# A helical minibinder against a DNA repair methyltransferase

A site that mixes charged groups, exposed backbone and nonpolar side chains poses a chemical problem: a binder must cover the greasy parts while compensating polar groups for the water they lose. Here such a site lay on the methylated-DNA--protein-cysteine methyltransferase from Chloroflexota, and the binder had 73 residues. All structures and effects came from computational prediction, not measurement, and real binding may differ.

Target sequence: MNLDEKEIGLTVFETALGWIGVAASGRGIVALNLPRPTREAALSDLRARWPKADLLSEEALGDLGDQLRRYAAGEGVAFRVDLDLSHQTPFRRRVLEATLRIPYGETRSYAWIARQIGKPKAYRAVGQALRANPIPILIPCHRVVASDGGLRGYAGGLEMKRRLLALERG

Starting binder: DEFTDEDIAQLEREMRQALAEVRRARDAGDEEARRETRSELFHLILRYARQMKKRKGGSESYANFMHRLLSSA

Predicted starting complex, target first:
Amino acid sequence: MNLDEKEIGLTVFETALGWIGVAASGRGIVALNLPRPTREAALSDLRARWPKADLLSEEALGDLGDQLRRYAAGEGVAFRVDLDLSHQTPFRRRVLEATLRIPYGETRSYAWIARQIGKPKAYRAVGQALRANPIPILIPCHRVVASDGGLRGYAGGLEMKRRLLALERG
Amino acid sequence: DEFTDEDIAQLEREMRQALAEVRRARDAGDEEARRETRSELFHLILRYARQMKKRKGGSESYANFMHRLLSSA
């Protein structure tokens, strides 16, 4: 079931990584778009998906803006924010929830995720679920890498994945 | 339909009450109540933003109210 745009609020946040666009429902964050160079680009990305949703002040999402700014500045932030995963399949939800448990500055393999969700042979499907992650950064799929350290893929491209990993290493 | 000044004032009162309930539930560690009242507050914020968009000077009034609301501890 698609979320009614009347139930979605949009916010954009300026950070050291660029402008981050976020969409939220009453249950929590439904989407985060990776940083763009301008406010207009970040807002345009959100409006392409939710053309009728209202733009809210960042305070409507509590202190998420402060958390994102600290993260973008290189701080080891453990994000505290409600996430709305109600539209994910059970398999994708389990993958994303396992990914949430990877600490800042650490990485895990796709096989590790597969084991965490009780499906140790499903690492291709895990990769697909991670590439479809609607809330990158907050659900840290960039921290999932191949067993040999290879990056394989990322929704925002491998350059962005390398940037986020480098940010977390200091 | 168009909201009157009294409708707006009532909505602002409801938002203050909902925020107080979110904070009370958070302080009590009641996660279910916190999520429920947070959802209620979010929907009130959406309605408020929507109504204030329709009004002359409403964007400034929206920003002022939201700042006052969320600055109160």

The binder's second helix ran from target D82, past the A24–G26 segment and L56, to target D54 and K6. Its third helix lay beside target S57 and E59. Each step made replacements in the reference, the best design up to that point.

## The second helix and the target's aspartates

In step 1, with R34M, R38K, L46I and K53R in place, predicted binding was weaker than for the starting design. Methionine could not keep the salt bridge from position 34 to target D82. Binder K38 still paired with D82 but lost arginine's hydrogen bond to the G26 backbone, and binder R50 released the target's K6 backbone. Since I46 and R53 kept their predecessors' partners, these polar losses were a plausible cause.

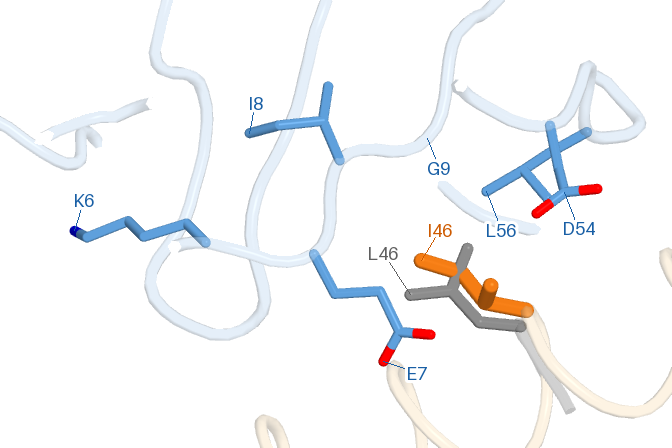
L46I near target E7 and L56, with the old side chain gray, the new one orange and target residues blue. The close-ups each come from a single predicted structure, whose polar contacts are dashed; some don't hold up in repeat predictions, and the text doesn't count them.

Relative to the reference, step 2, with R35K, F42I, I45F and R50K, was predicted to bind far worse. No reliable complex emerged. Binder F42 had covered target A24, S25, G26 and L56, with I45 alongside against L56 and A60. Moving the aromatic ring between these positions may have spoiled the fit, although R50 was lost too.

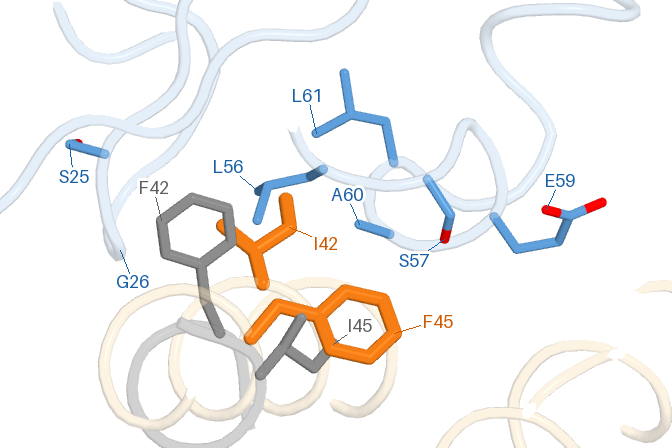
F42I and I45F near target S25, G26, L56 and A60.

In the R34N, S39Q, R50H and Y62L variant of step 3, the modelled interaction was weakened. Binder H50 hydrogen-bonded to target D54 but gave up both the salt bridge and the bond to the K6 backbone. N34 no longer engaged target D82, and L62 lacked the hydroxyl to bond with the S57 backbone. Q39 still touched target G26.

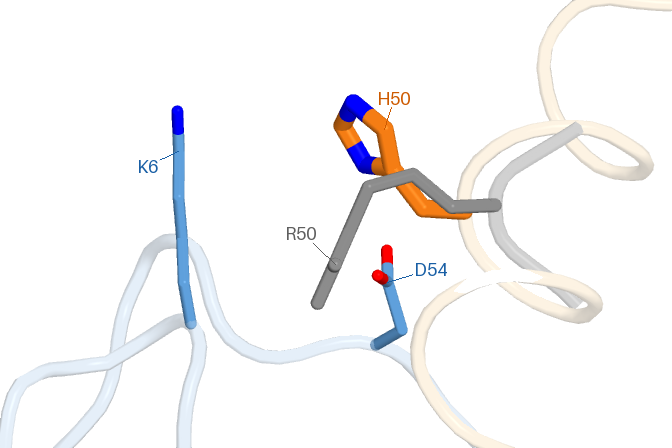
R50H beside target K6 and D54.

## The third helix and the target's D54–E59 stretch

With A63V and H67R in place at step 4, binding was predicted to be stronger. Neither original residue had made a lasting contact. Binder V63 only grazed target S57, whereas R67 lay against E59 and formed a salt bridge with it. Arginine's reach and positive charge were the likelier explanation. This design became the reference.

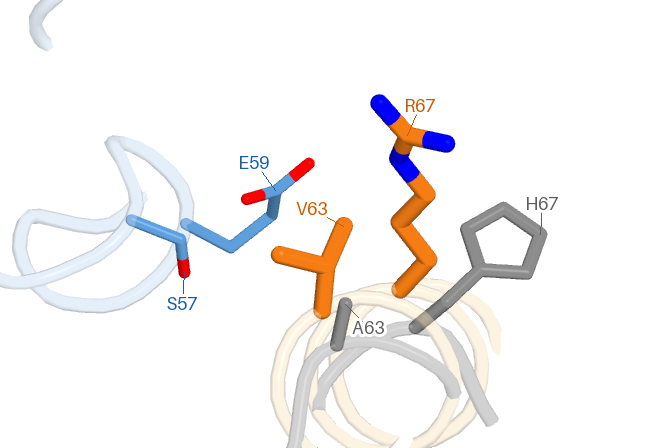
H67R and A63V near target S57 and E59.

Step 5, combining F3Y and A49H, was expected to bind about as well as the reference. Binder position 3 stayed off the target. Where alanine had just brushed target L56, H49 rested against D54 and L56 and hydrogen-bonded to D54 and the L55 backbone. However, binder I45 left L56 and Y62 left S57, perhaps cancelling the gain. Neither replacement was kept.

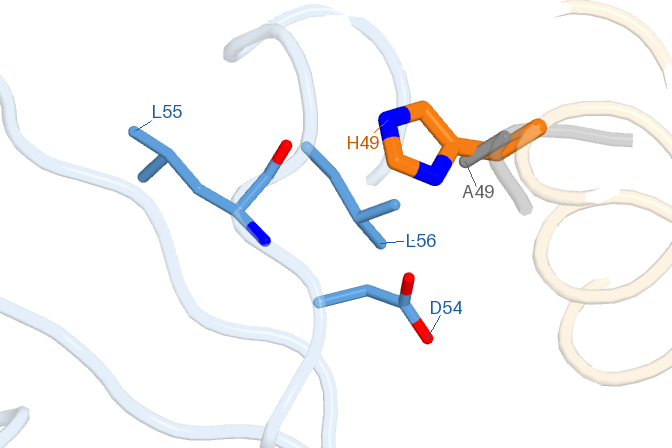
A49H beside target D54, L55 and L56.

In step 6, the A49H and L70Y variant, the computed interaction was roughly preserved. Binder H49 made the same contacts, and Y70 added a hydrogen bond to the target's E59 backbone. Y62 again left S57, while R67 lost its close fit against E59. Contacts seemed to have been traded, and the reference stood.

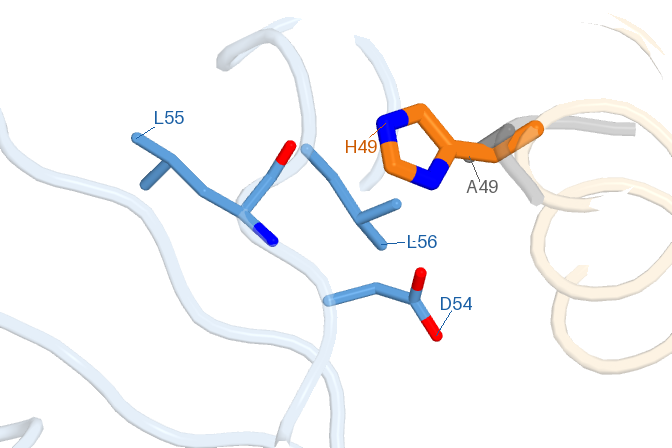
A49H with target D54, L55 and L56.

## The central patch and its borders

With F42S, I45L, L46W and Y62L in place at step 7, expected binding was far weaker. The variant had no dependable placement on the target. All four original residues had touched target L56, so shrinking one to serine while enlarging another to tryptophan may have disrupted a shared nonpolar surface.

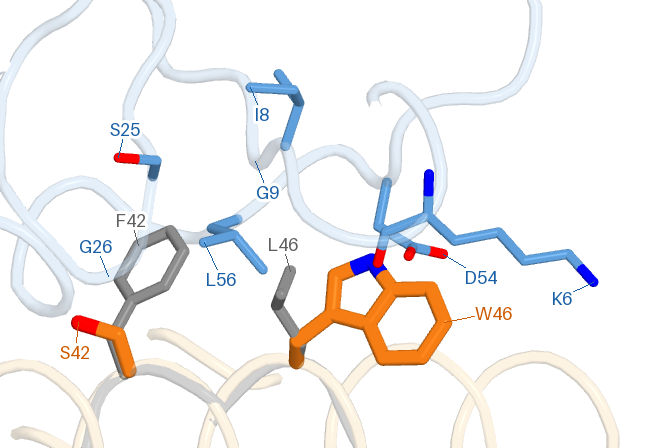
L46W and F42S laid onto the earlier design's pose, near target K6, G26 and L56.

Relative to the reference, step 8, with E31V, R50K, V63L and L70I, was predicted to bind worse. Binder L63 and I70 contacted target S57 and E59, respectively, and V31 touched nothing. K50 formed a salt bridge with target E7 but lost those bonds that arginine had made to D54 and the K6 backbone. A single amino group apparently could not stand in for the broad guanidinium.

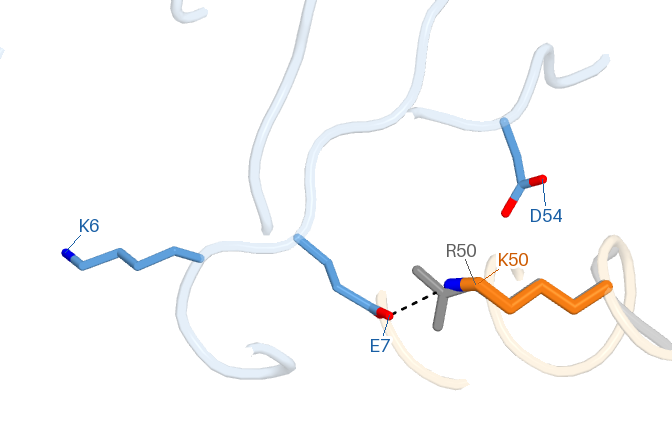
R50K among target K6, E7 and D54.

In the E31R, R38V, Y62I and L70S variant of step 9, the predicted interaction was greatly weakened. No trustworthy arrangement was found. Valine could offer neither of binder R38's polar links, to target G26 and D82, and the third helix lost side chains that had met L56, S57 and E59. The individual costs could not be separated.

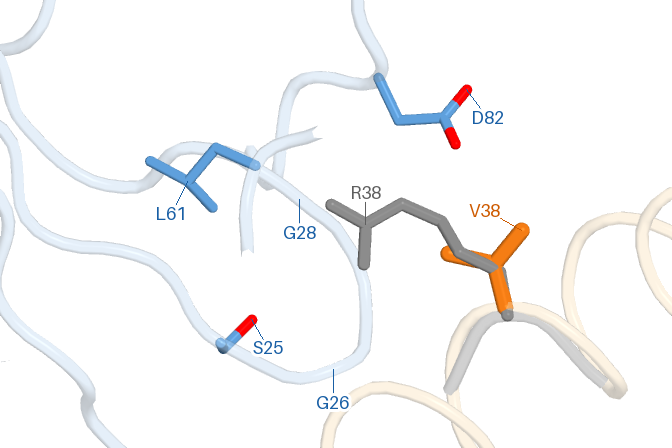
R38V laid onto the earlier design's pose, near target G26 and D82.

With A20R, Y62F, M66L and S71A in place at step 10, modelled binding was about the same. Binder L66 covered target E59 and A60 as methionine had. F62 stayed against S57 without the hydrogen bond, suggesting that the hydroxyl was dispensable. Binder I45 withdrew from L56 and A60, and positions 20 and 71 remained outside the interface. The reference was unchanged.

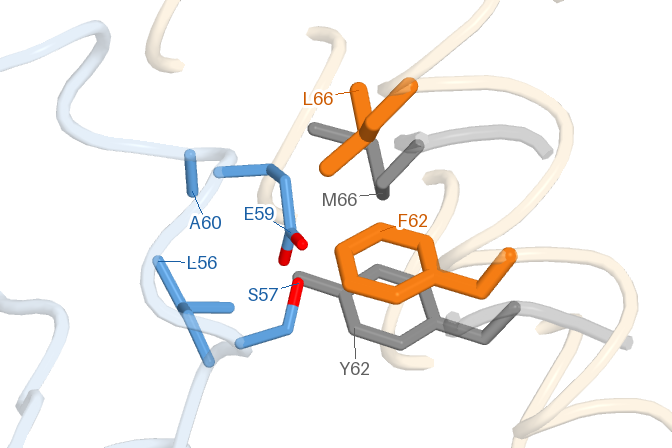
M66L and Y62F near target L56, S57, E59 and A60.

Step 11 brought R38W, S39L, M66Q and R67Y, and was expected to bind far worse than the reference. Binder W38 exchanged its polar partners for target A60 and L61, L39 reached target L3 and E5, and Q66 moved to L56 and S57. Y67 could not keep the E59 salt bridge. Binder E60 now paired with target R39 and R47, suggesting a shifted binder whose new contacts did not repay the losses.

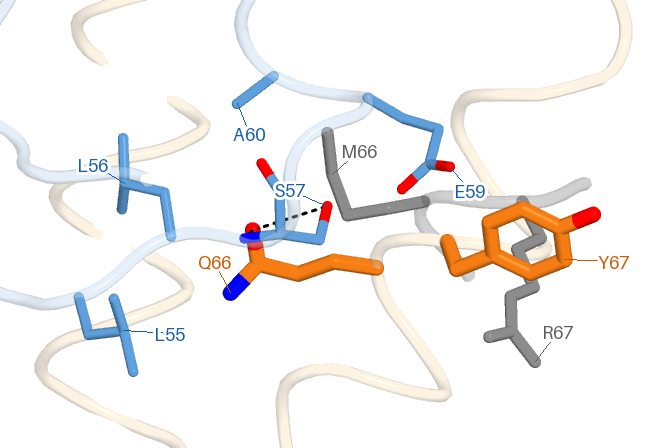
M66Q and R67Y along target L55, L56, S57, E59 and A60.

In the S39E, F42M, H43F and L70I variant of step 12, the computed interaction was much weakened, and the binder's position was uncertain. The replacements removed the ring at position 42 and binder H43's hydrogen bond to target E7. They also put a carboxylate where serine had met target G26. Any of these could have contributed.

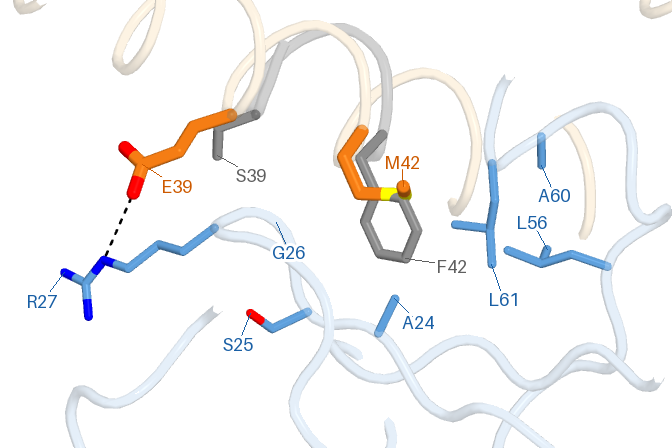
F42M and S39E near target A24, S25, G26 and R27.

## Where the two helices met the target's L56–G62 segment

With I45R, A49V, Y62M and R67Y in place at step 13, predicted binding was weaker. Binder V49 contacted target D54 and L56, but R45 kept only A60 and M62 left the target. Y67 lost E59, which paired with binder R68 instead. Binder M66 also left A60 and L70 left E59, so the third helix appeared to have been reseated less favorably.

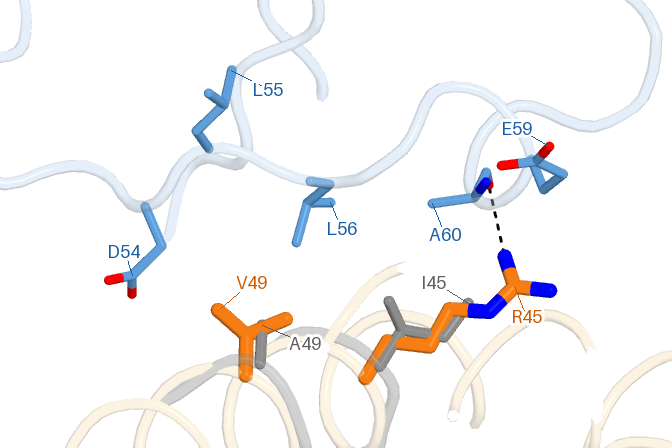
I45R and A49V near target D54, L56 and A60.

Relative to the reference, step 14, with R35K, A49H, M66L and L70Y, was predicted to bind better. Binder H49 rested against target D54 and L56, L66 retained E59 and A60, and Y70 moved to G62. K35 only skimmed target D82, but neighboring R38 gained a hydrogen bond to the R27 backbone and closer contact with R27 and D82. Binder F42 and I45 released L56, and Y62 lost its hydrogen bond.

A49H and L70Y together had been neutral in step 6, as had the set containing M66L in step 10, so no single replacement could be credited. All four entered the new reference.

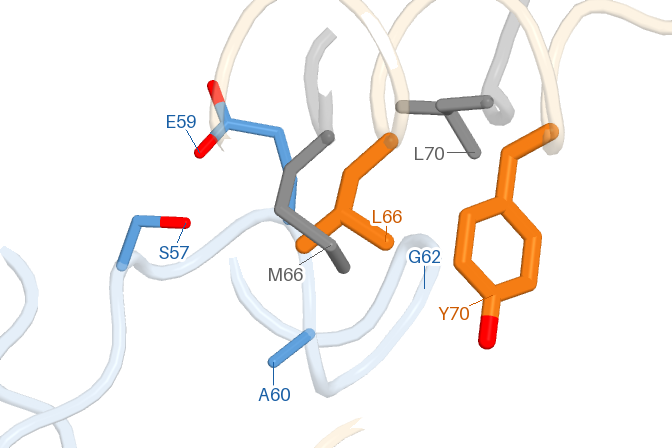
M66L and L70Y near target E59, A60 and G62.

In the F42L, L46F, Y62Q and Y70D variant of step 15, the expected interaction was sharply weakened. No convincing complex formed. Leucine may have covered target A24–G26 less well than a flat ring, and F46 may have crowded E7 and L56. Binder D70 also introduced negative charge near the target's acidic E59.

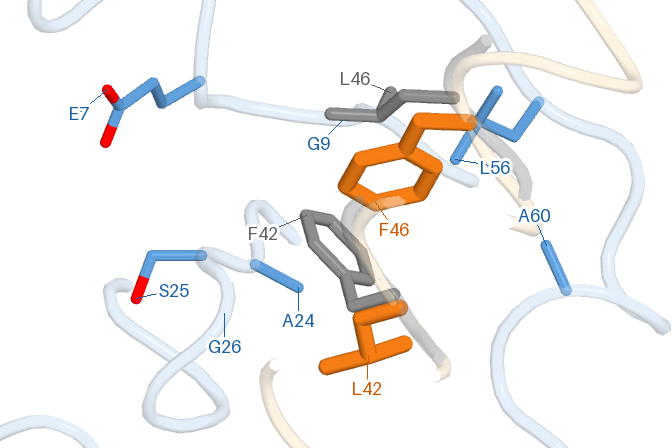
L46F and F42L laid onto the earlier design's pose, near target E7, G26 and L56.

With I45V, L46M, Y62F and R67M in place at step 16, modelled binding was weaker. Binder V45 and F62 remained marginal, and M46 extended to target G9. M67 touched E59 but could not form a salt bridge. Binder H43 and R50 gained bonds to target E7, while R50 lost the K6 backbone and its close fit against D54. The changes at R50 and position 67 plausibly outweighed the gains.

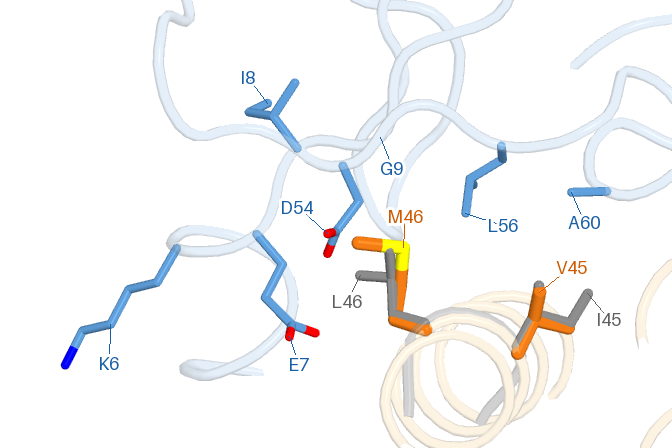
L46M and I45V near target E7, G9, L56 and A60.

Step 17, with D1S, D7Q, S61A and Y62F, was expected to bind better than the reference. Positions 1, 7 and 61 made no lasting target contact, and F62 only brushed target L56 and S57. Elsewhere, binder H49 gained hydrogen bonds to target D54 and the L55 backbone, and K53 formed a salt bridge with D54. The contacts did not reveal how the replacements caused this. Removing two negative charges might have suited the acidic site. All four were kept.

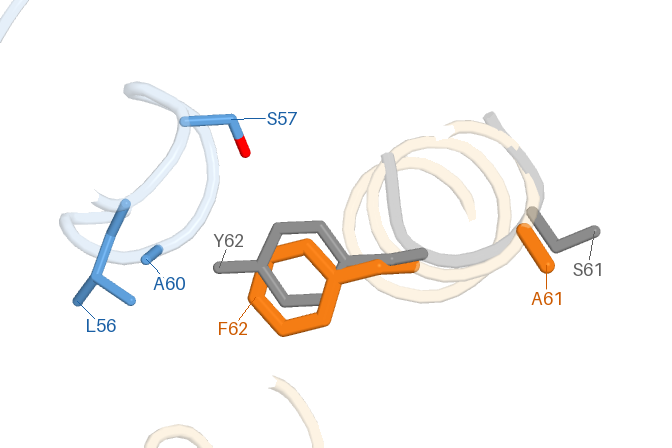
Y62F and S61A near target L56, S57 and A60.

## What the site favored

The step 17 design was the best overall, with a confidently modelled interface and predicted binding far stronger than at the start. It carried D1S, D7Q, R35K, A49H, S61A, Y62F, A63V, M66L, H67R and L70Y.

Final binder: SEFTDEQIAQLEREMRQALAEVRRARDAGDEEARKETRSELFHLILRYHRQMKKRKGGSEAFVNFLRRLYSSA

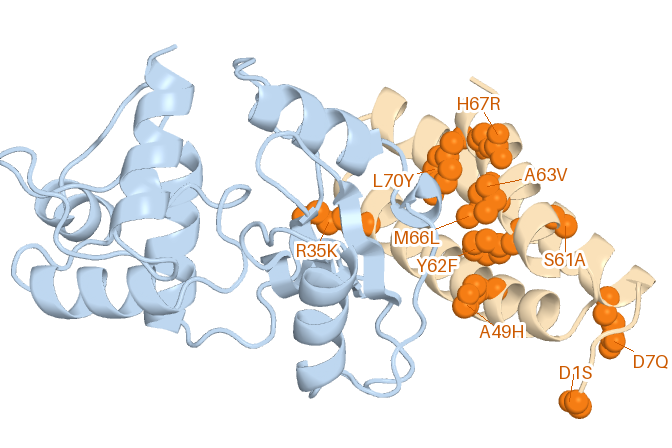
The final complex, with the target pale blue, the binder pale orange and side chains that differ from the start as orange spheres.

The predictions favored positive charge at both ends of the binder's second helix: R34 and R38 at target D82, and R50 and K53 at target D54. Arginine suited positions 38 and 50, where it also bonded to the target backbone. Histidine at 49 added hydrogen bonds around D54, though it was not enough alone.

Between these ends, the models preferred F42 over target A24–G26, small S39 beside G26, and L46 against E7 and L56. On the third helix, they favored L66 at target E59 and A60, R67 beside E59, Y70 at G62, and an aromatic ring at 62, with or without its hydroxyl.

The predictions argued against replacing F42, reshaping L46, or giving up the interface arginines, even for lysine at 38 or 50. Every variant that replaced F42 lost a reliable binding position. Because replacements always came in groups, these preferences remained inferences from recurring patterns.